# Shaping a nanobody against prolactin-inducible protein

Let's begin with a tyrosine. It sits on a strand of our target, human prolactin-inducible protein, offering a ring to lean against and a hydroxyl for hydrogen bonding. Around it lie isoleucines, an arginine and some polar loops, and facing it is our binder, a nanobody.

Here is the target: QDNTRKIIIKNFDIPKSVRPNDEVTAVLAVQTELKECMVVKTYLISSIPLQGAFNYKYTACLCDDNPKTFYWDFYTNRTVQIAAVVDVIRELGICPDDAAVIPIKNNRFYTIEILKVE

Here is the starting nanobody: DVQLVESGGGLVQPGGSLRLSCVASGFDFAMYIMGWVRQAPGKGLEWVSYIFFRGDSGYADSVEGRFAISRDNAKNTLYLQMNRLKPEDTAVYYCAKEYFSNTGQDNGDFEIAGQGTQVTVSS

Nothing is measured in a lab: every structure and outcome is a computed prediction. Numbering runs sequentially along each chain, with no antibody scheme. Each round changes the best design so far, which we call the baseline.

## Round 1: M31S/R54G/N102G/D106S

In the binder's first loop, M31 rests on target Q81. In its second, R54 hydrogen-bonds to the backbone of target S46 and lies against I48 and P49. In its third, N102 and D106 only graze the target.

With these changes, the predicted complex seems more loosely bound, though with some doubt, so we keep the starting design. No reliable pose emerges. Shortening so many side chains may remove too much contact surface.

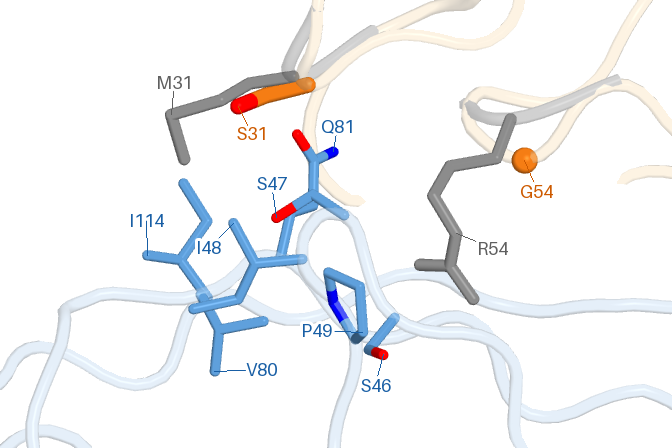
M31S and R54G, with old side chains in gray, new ones in orange, and target residues including S46, P49 and Q81 in blue. Dashes in these pictures mark polar contacts in a single prediction; some don't hold up in repeat predictions, and the text doesn't count them.

## Round 2: F53W/R54G/F100D/G104Y

Binder F53 sits against target I45, S46, S47, Q81 and A83, with its neighbor R54 holding the target's S46 backbone. Binder F100 meets target Q81, and G104 skims our tyrosine, target Y110.

By prediction, this variant may well bind as tightly as the baseline, which stays. The pose shifts, and W53 also reaches target I82 and I112, while the other new residues find no lasting partner. Gains and losses perhaps cancel.

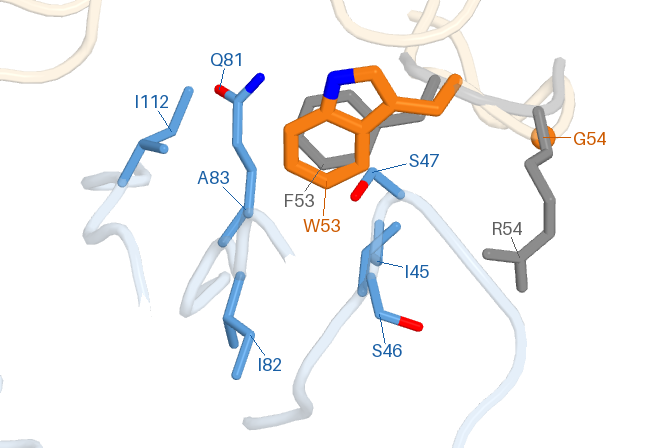
F53W and R54G beside target I45, S46, I82 and I112.

## Round 3: R54G/N102G

Glycine now replaces both the binder arginine at target S46, I48 and P49 and the asparagine that brushes target Y110 and T111.

When this pair is modeled, the complex is destabilized, and we drop it. There is no trustworthy pose to inspect, but lost arginine contacts combined with floppier loops could be responsible.

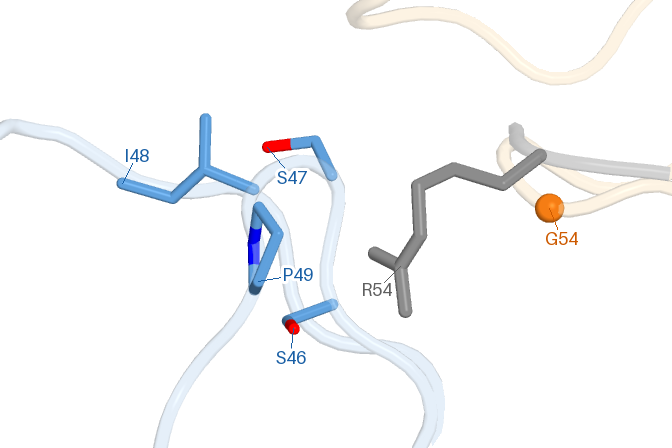
R54G beside target S46, S47, I48 and P49.

## Round 4: R54G/Q105M

The same arginine change comes with one at binder Q105, which has only faint contact with target R108, F109 and Y110.

Predicted engagement of the target persists essentially unchanged, and so does the baseline. G54 makes no lasting contact, but M105 lies against target N106, R108 and Y110 and pairs its backbone with that of R108. This may offset the missing arginine.

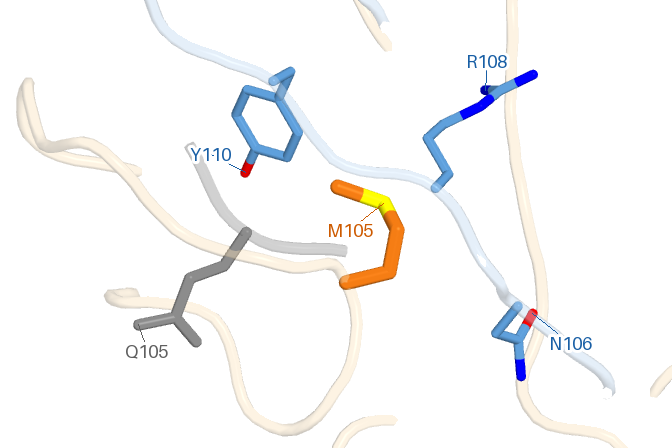
Q105M with target N106, R108 and Y110, the old binder overlaid on the new pose.

## Round 5: E98Y/F100V

In the binder's third loop, E98 rests against target Y110 and hydrogen-bonds to it, while F100 leans on target Q81.

With E98Y/F100V, the modeled complex seems about as tightly bound, so neither is kept. Y98 still touches target Y110 but lacks the hydrogen bond, and V100 meets target I114. New bonds from binder S101 to target I112 and E113 may compensate.

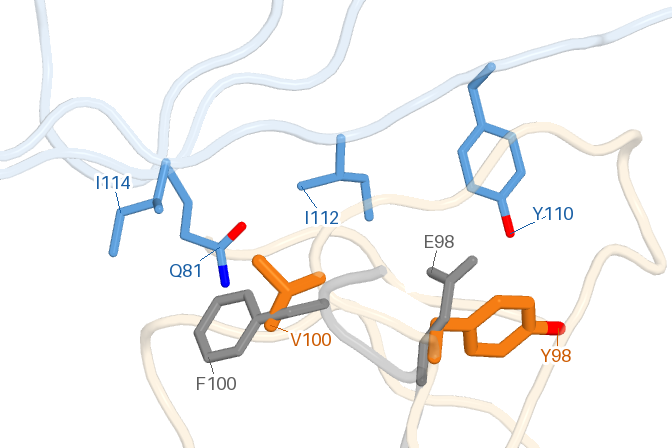
F100V and E98Y among target Q81, Y110, I112 and I114.

## Round 6: R54N/N102R

Here the binder's arginine beside target S46, I48 and P49 trades places with its asparagine near target Y110 and T111.

This variant is expected to bind about as tightly as the baseline, which we retain. In a shifted pose, N54 meets target I45, R102 only grazes target Y110, and binder F53 gains target I112. The interface seems to exchange contacts without profit.

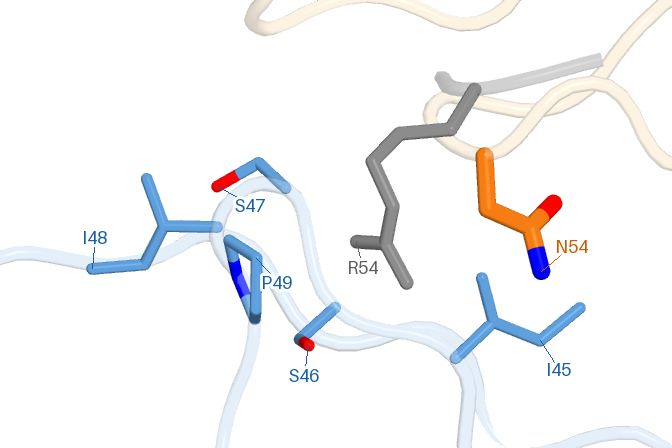
R54N with target I45 through P49.

## Round 7: E98Y/D106I

Two acidic binder residues change: E98, hydrogen-bonded to target Y110, and D106, at the fringe of target N106, N107 and R108.

When this pair is modeled, the complex is greatly stabilized, and it becomes our baseline. I106 settles against target R108 and Y110, while Y98 only skims that tyrosine. Binder W47 and Y59 also pick up target N106. Isoleucine plausibly suits the aromatic ring and the arginine's hydrocarbon stem, although neither change is tested alone.

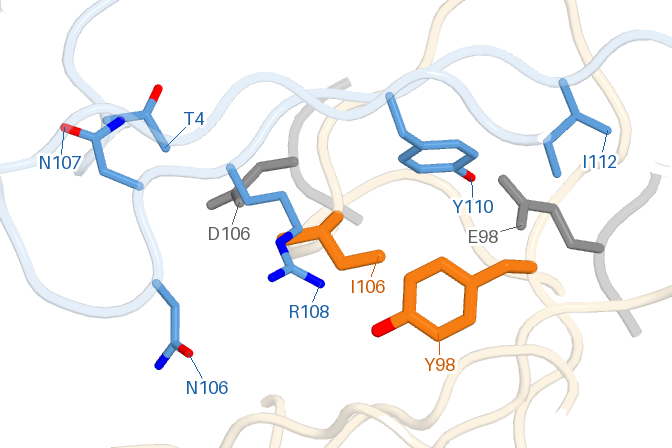
D106I and E98Y near target N106, R108 and Y110.

## Round 8: R54G/N102G/G104Y/N107L

In this baseline, binder G104 pairs backbone to backbone with target Y110. Binder R54 spans target S46 to P49, N102 brushes target Y110 to I112, and the binder's N107 has no regular partner.

Predicted engagement wanes sharply, and we discard the set. The pose shifts: Y104 reaches target I7 to I9 and F109, G102 and L107 bond to the target's strand, and binder F53 loses target I45. The third loop's gains may come at the second loop's expense.

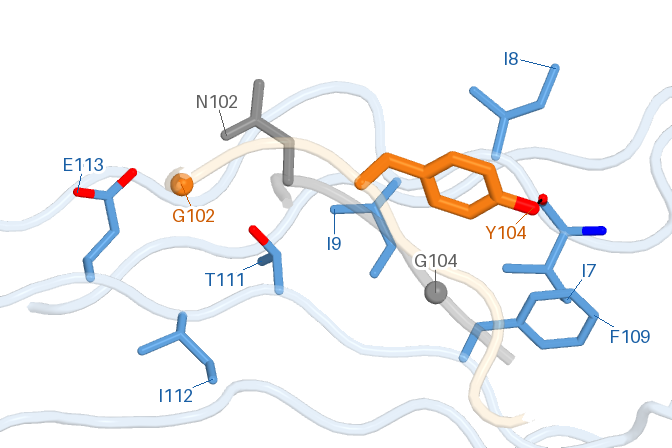
G104Y and N102G with target I7 to I9, F109 and I112, the old binder overlaid on the new pose.

## Round 9: Y50R/F100M

Binder Y50 lies against target R108 and hydrogen-bonds to it. Binder F100 now covers target Q81, I112 and I114.

With Y50R/F100M, the predicted complex seems more loosely bound, so the baseline stands. R50 puts a positive charge beside target R108, and M100 keeps only target I112, adding a backbone bond there. Charge repulsion and reduced coverage could both contribute.

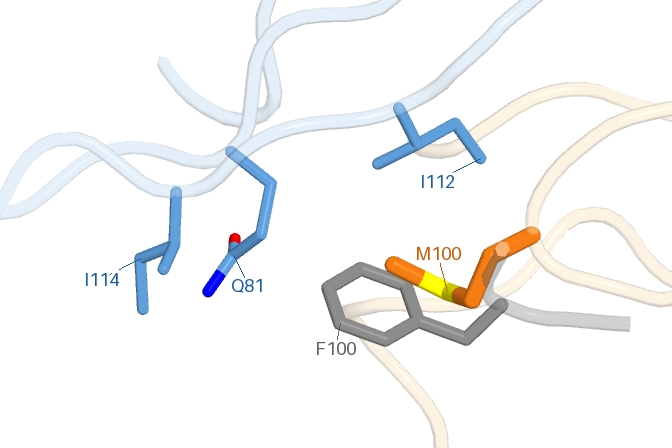
F100M beside target Q81, I112 and I114.

## Round 10: Y50V/T103W/G104Y/Q105I

Binder Y50, the partner of target R108, changes along with three loop neighbors: T103 grazing target Y110 and T111, G104 bonded to the target's Y110 backbone, and Q105 resting on target F109.

By prediction, this variant may well bind far less tightly, and we leave it behind. It has no dependable pose, so contacts cannot explain the result. Crowding in the loop and loss of the Y50 bond are possibilities.

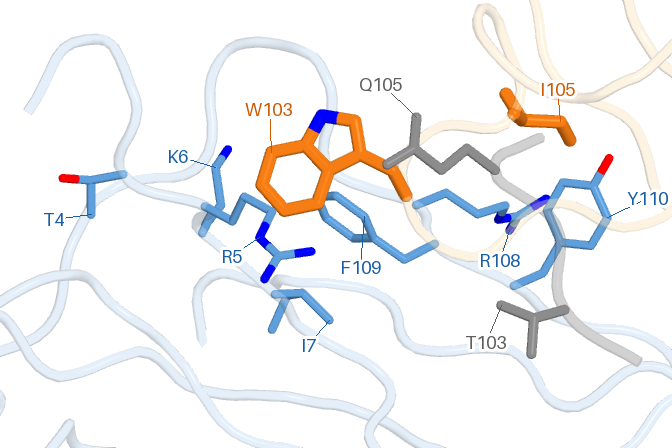
T103W and Q105I with target T4 to I7 and R108 to Y110, the old binder overlaid on the new pose.

## Round 11: T103G/D109N

Binder T103 and D109 both make only glancing contact with target Y110, and the threonine also skims target T111.

When these changes are modeled, the complex is stabilized, and both carry forward. G103 pairs its backbone with target Y110, N109 hydrogen-bonds to the same residue, and binder Y98 closes against it. Glycine may let the loop approach the strand, while a neutral amide may be easier to bury than a charge.

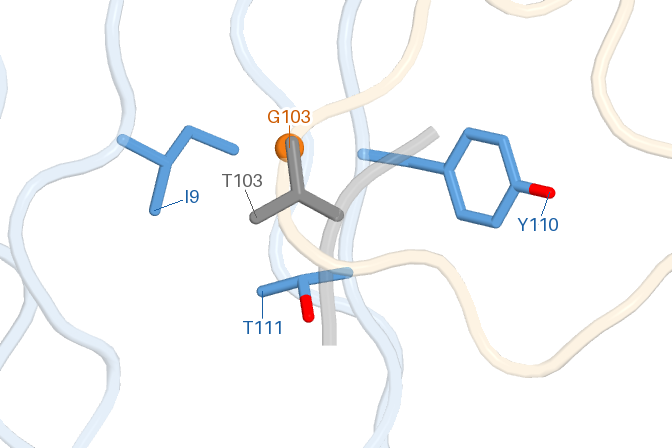
T103G beside target I9, Y110 and T111.

## Round 12: F100S/G103Y/Q105N/I106T

Follow the binder's third loop: F100 covers target Q81, I112 and I114, G103 bonds to target Y110, Q105 touches target F109, and I106 lies across target R108 and Y110.

Computed engagement falls steeply, so nothing is kept. S100 makes only a backbone bond, to target I112, and T106 hardly reaches the target. Y103 finds target I7 and F109, and N105 moves to target N106 and R108. Lost nonpolar cover and rearranged bonding around target Y110 are likely costs.

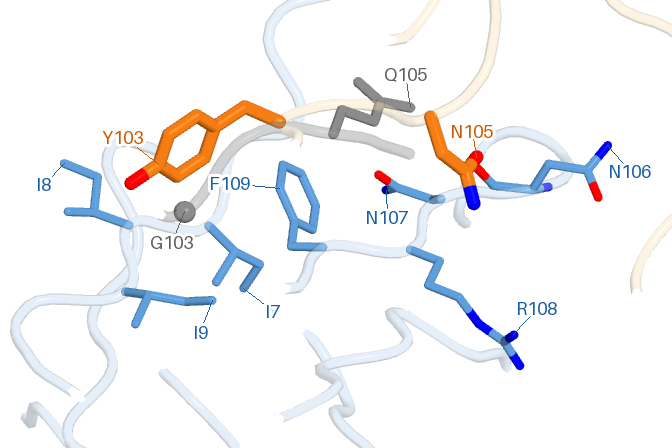
Q105N and G103Y with target I7, N106, R108 and F109.

## Round 13: R54G/S101G/G104Y/Q105F

Binder R54 holds target S46 to P49, and S101 touches target Y110 and bonds to T111. Binder G104 pairs with target Y110, and Q105 leans on target F109.

With this set, the modeled complex seems much more loosely bound, and the baseline remains. G54 loses its hold, although G101 bonds to target I112, Y104 meets target N3 and F109, and F105 covers target R108 and Y110. Binder W47, Y50 and F52 all lose contacts, suggesting a cost spread across the interface.

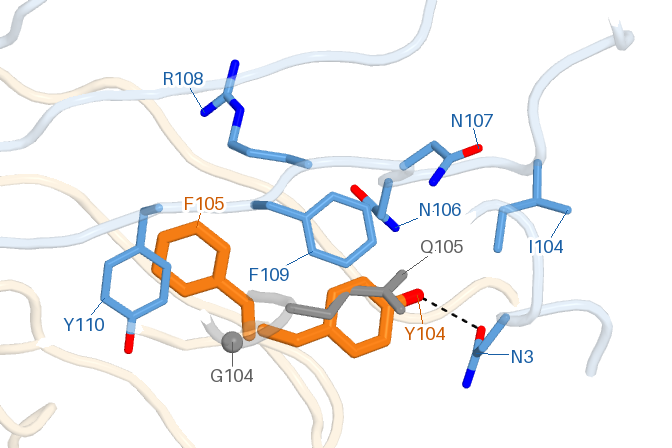
G104Y and Q105F among target N3, R108, F109 and Y110.

## Round 14: F53W/N102G/G104Y/Q105M

Binder F53 occupies the patch around target I45, A83 and I112. In the third loop, N102 skims target T111, G104 pairs with target Y110, and Q105 touches target F109.

This variant is predicted to bind more tightly, and it becomes the baseline. W53 adds target I82, while G102 stays peripheral. Y104 trades its backbone bond for contact with target N3, N107 and F109. M105 bonds to the target's R108 backbone and covers R108 and Y110. Broader packing with binder R54 still present may explain the gain, but the credit belongs to the set.

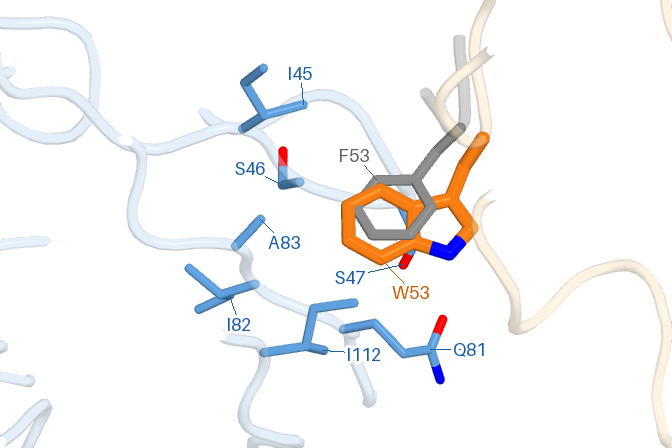
F53W against target I45, Q81, I82, A83 and I112.

## Round 15: I33F/M105L

Binder I33, in the first loop, sits against target Y110 and I112, and M105 lies over target R108 and Y110.

When this pair is modeled, the complex is strongly destabilized, and we set it aside. L105 keeps methionine's contacts and F33 adds target A83, so local contacts explain little. Binder D56, however, loses its salt bridge to target R108, hinting that the new shapes disturb the fit farther away.

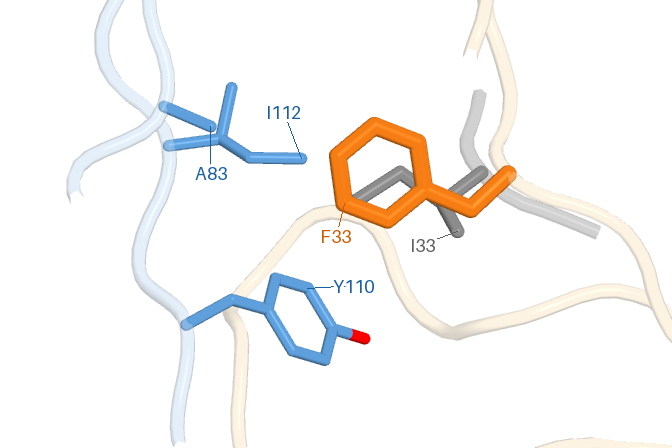
I33F beside target A83, Y110 and I112.

## Round 16: Y50Q/Y104W

Two binder tyrosines change: Y50, bonded to target R108, and Y104, nestled among target N3, N107 and F109.

Predicted engagement wanes markedly, and both tyrosines stay. Q50 bonds to target Y110 instead, and W104 reaches target I7 to I9 while keeping F109. The pose shifts and binder I33 loses target Y110 and I112, so the new partners may draw the binder out of position.

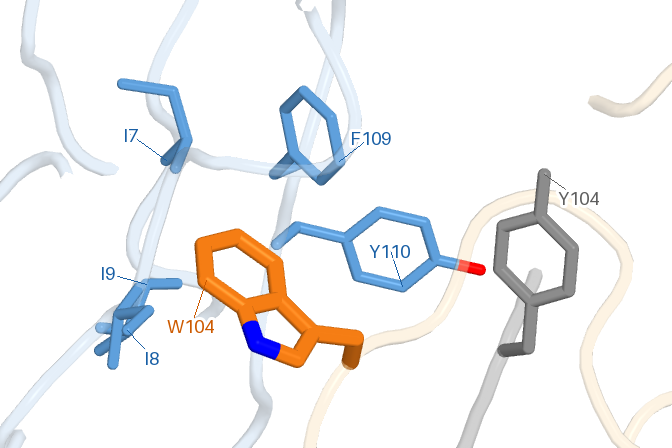
Y104W with target I7 to I9 and F109, the old binder overlaid on the new pose.

## Round 17: G102V/M105E

Binder G102 only brushes target Y110 and T111, whereas M105 covers target R108 and Y110 and bonds to the arginine's backbone.

With G102V/M105E, the predicted complex seems far more loosely bound, and the baseline holds. V102 remains peripheral. E105 touches only target F109, forming no salt bridge with R108. Losing methionine's contacts is a plausible cause, though valine may also restrict the loop.

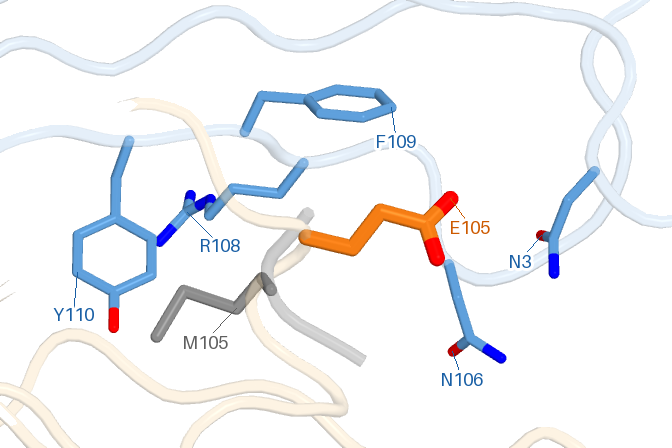
M105E near target R108, F109 and Y110.

## What this target wants from a binder

The best design comes from round 14 and is predicted to bind far more tightly than the start. It carries F53W/E98Y/N102G/T103G/G104Y/Q105M/D106I/D109N.

Here is its sequence: DVQLVESGGGLVQPGGSLRLSCVASGFDFAMYIMGWVRQAPGKGLEWVSYIFWRGDSGYADSVEGRFAISRDNAKNTLYLQMNRLKPEDTAVYYCAKYYFSGGYMINGNFEIAGQGTQVTVSS

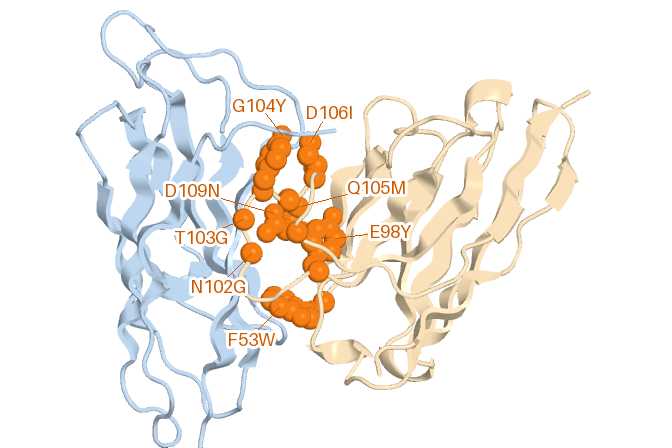
The whole final complex, with the target pale blue, the binder pale orange and side chains that differ from the start as orange spheres.

So we return to our tyrosine. The predictions favor a third loop that runs along target R108 to I112, bonding backbone to backbone and surrounding Y110. On the binder, that means glycine at 103, nonpolar methionine and isoleucine at 105 and 106, and neutral residues at 98 and 109. Binder F100 covers target I112 and I114. Tyrosine at 104 depends on its company, appearing in both favored and disfavored sets.

In and around the second loop, the predictions favor a large aromatic at binder 53, beside F52, over target I45 and A83. They also favor keeping binder Y50 and D56 as partners for target R108. Binder R54 can sometimes be replaced without net loss, but no variant lacking it comes out ahead.

They argue against positive charge facing target R108, an acid at binder 105, small polar residues at 100 and 106 together, and added bulk at 33 or 103. Since every change arrives with others, take these as predicted preferences for combinations, and always ask what a new contact costs elsewhere in the interface.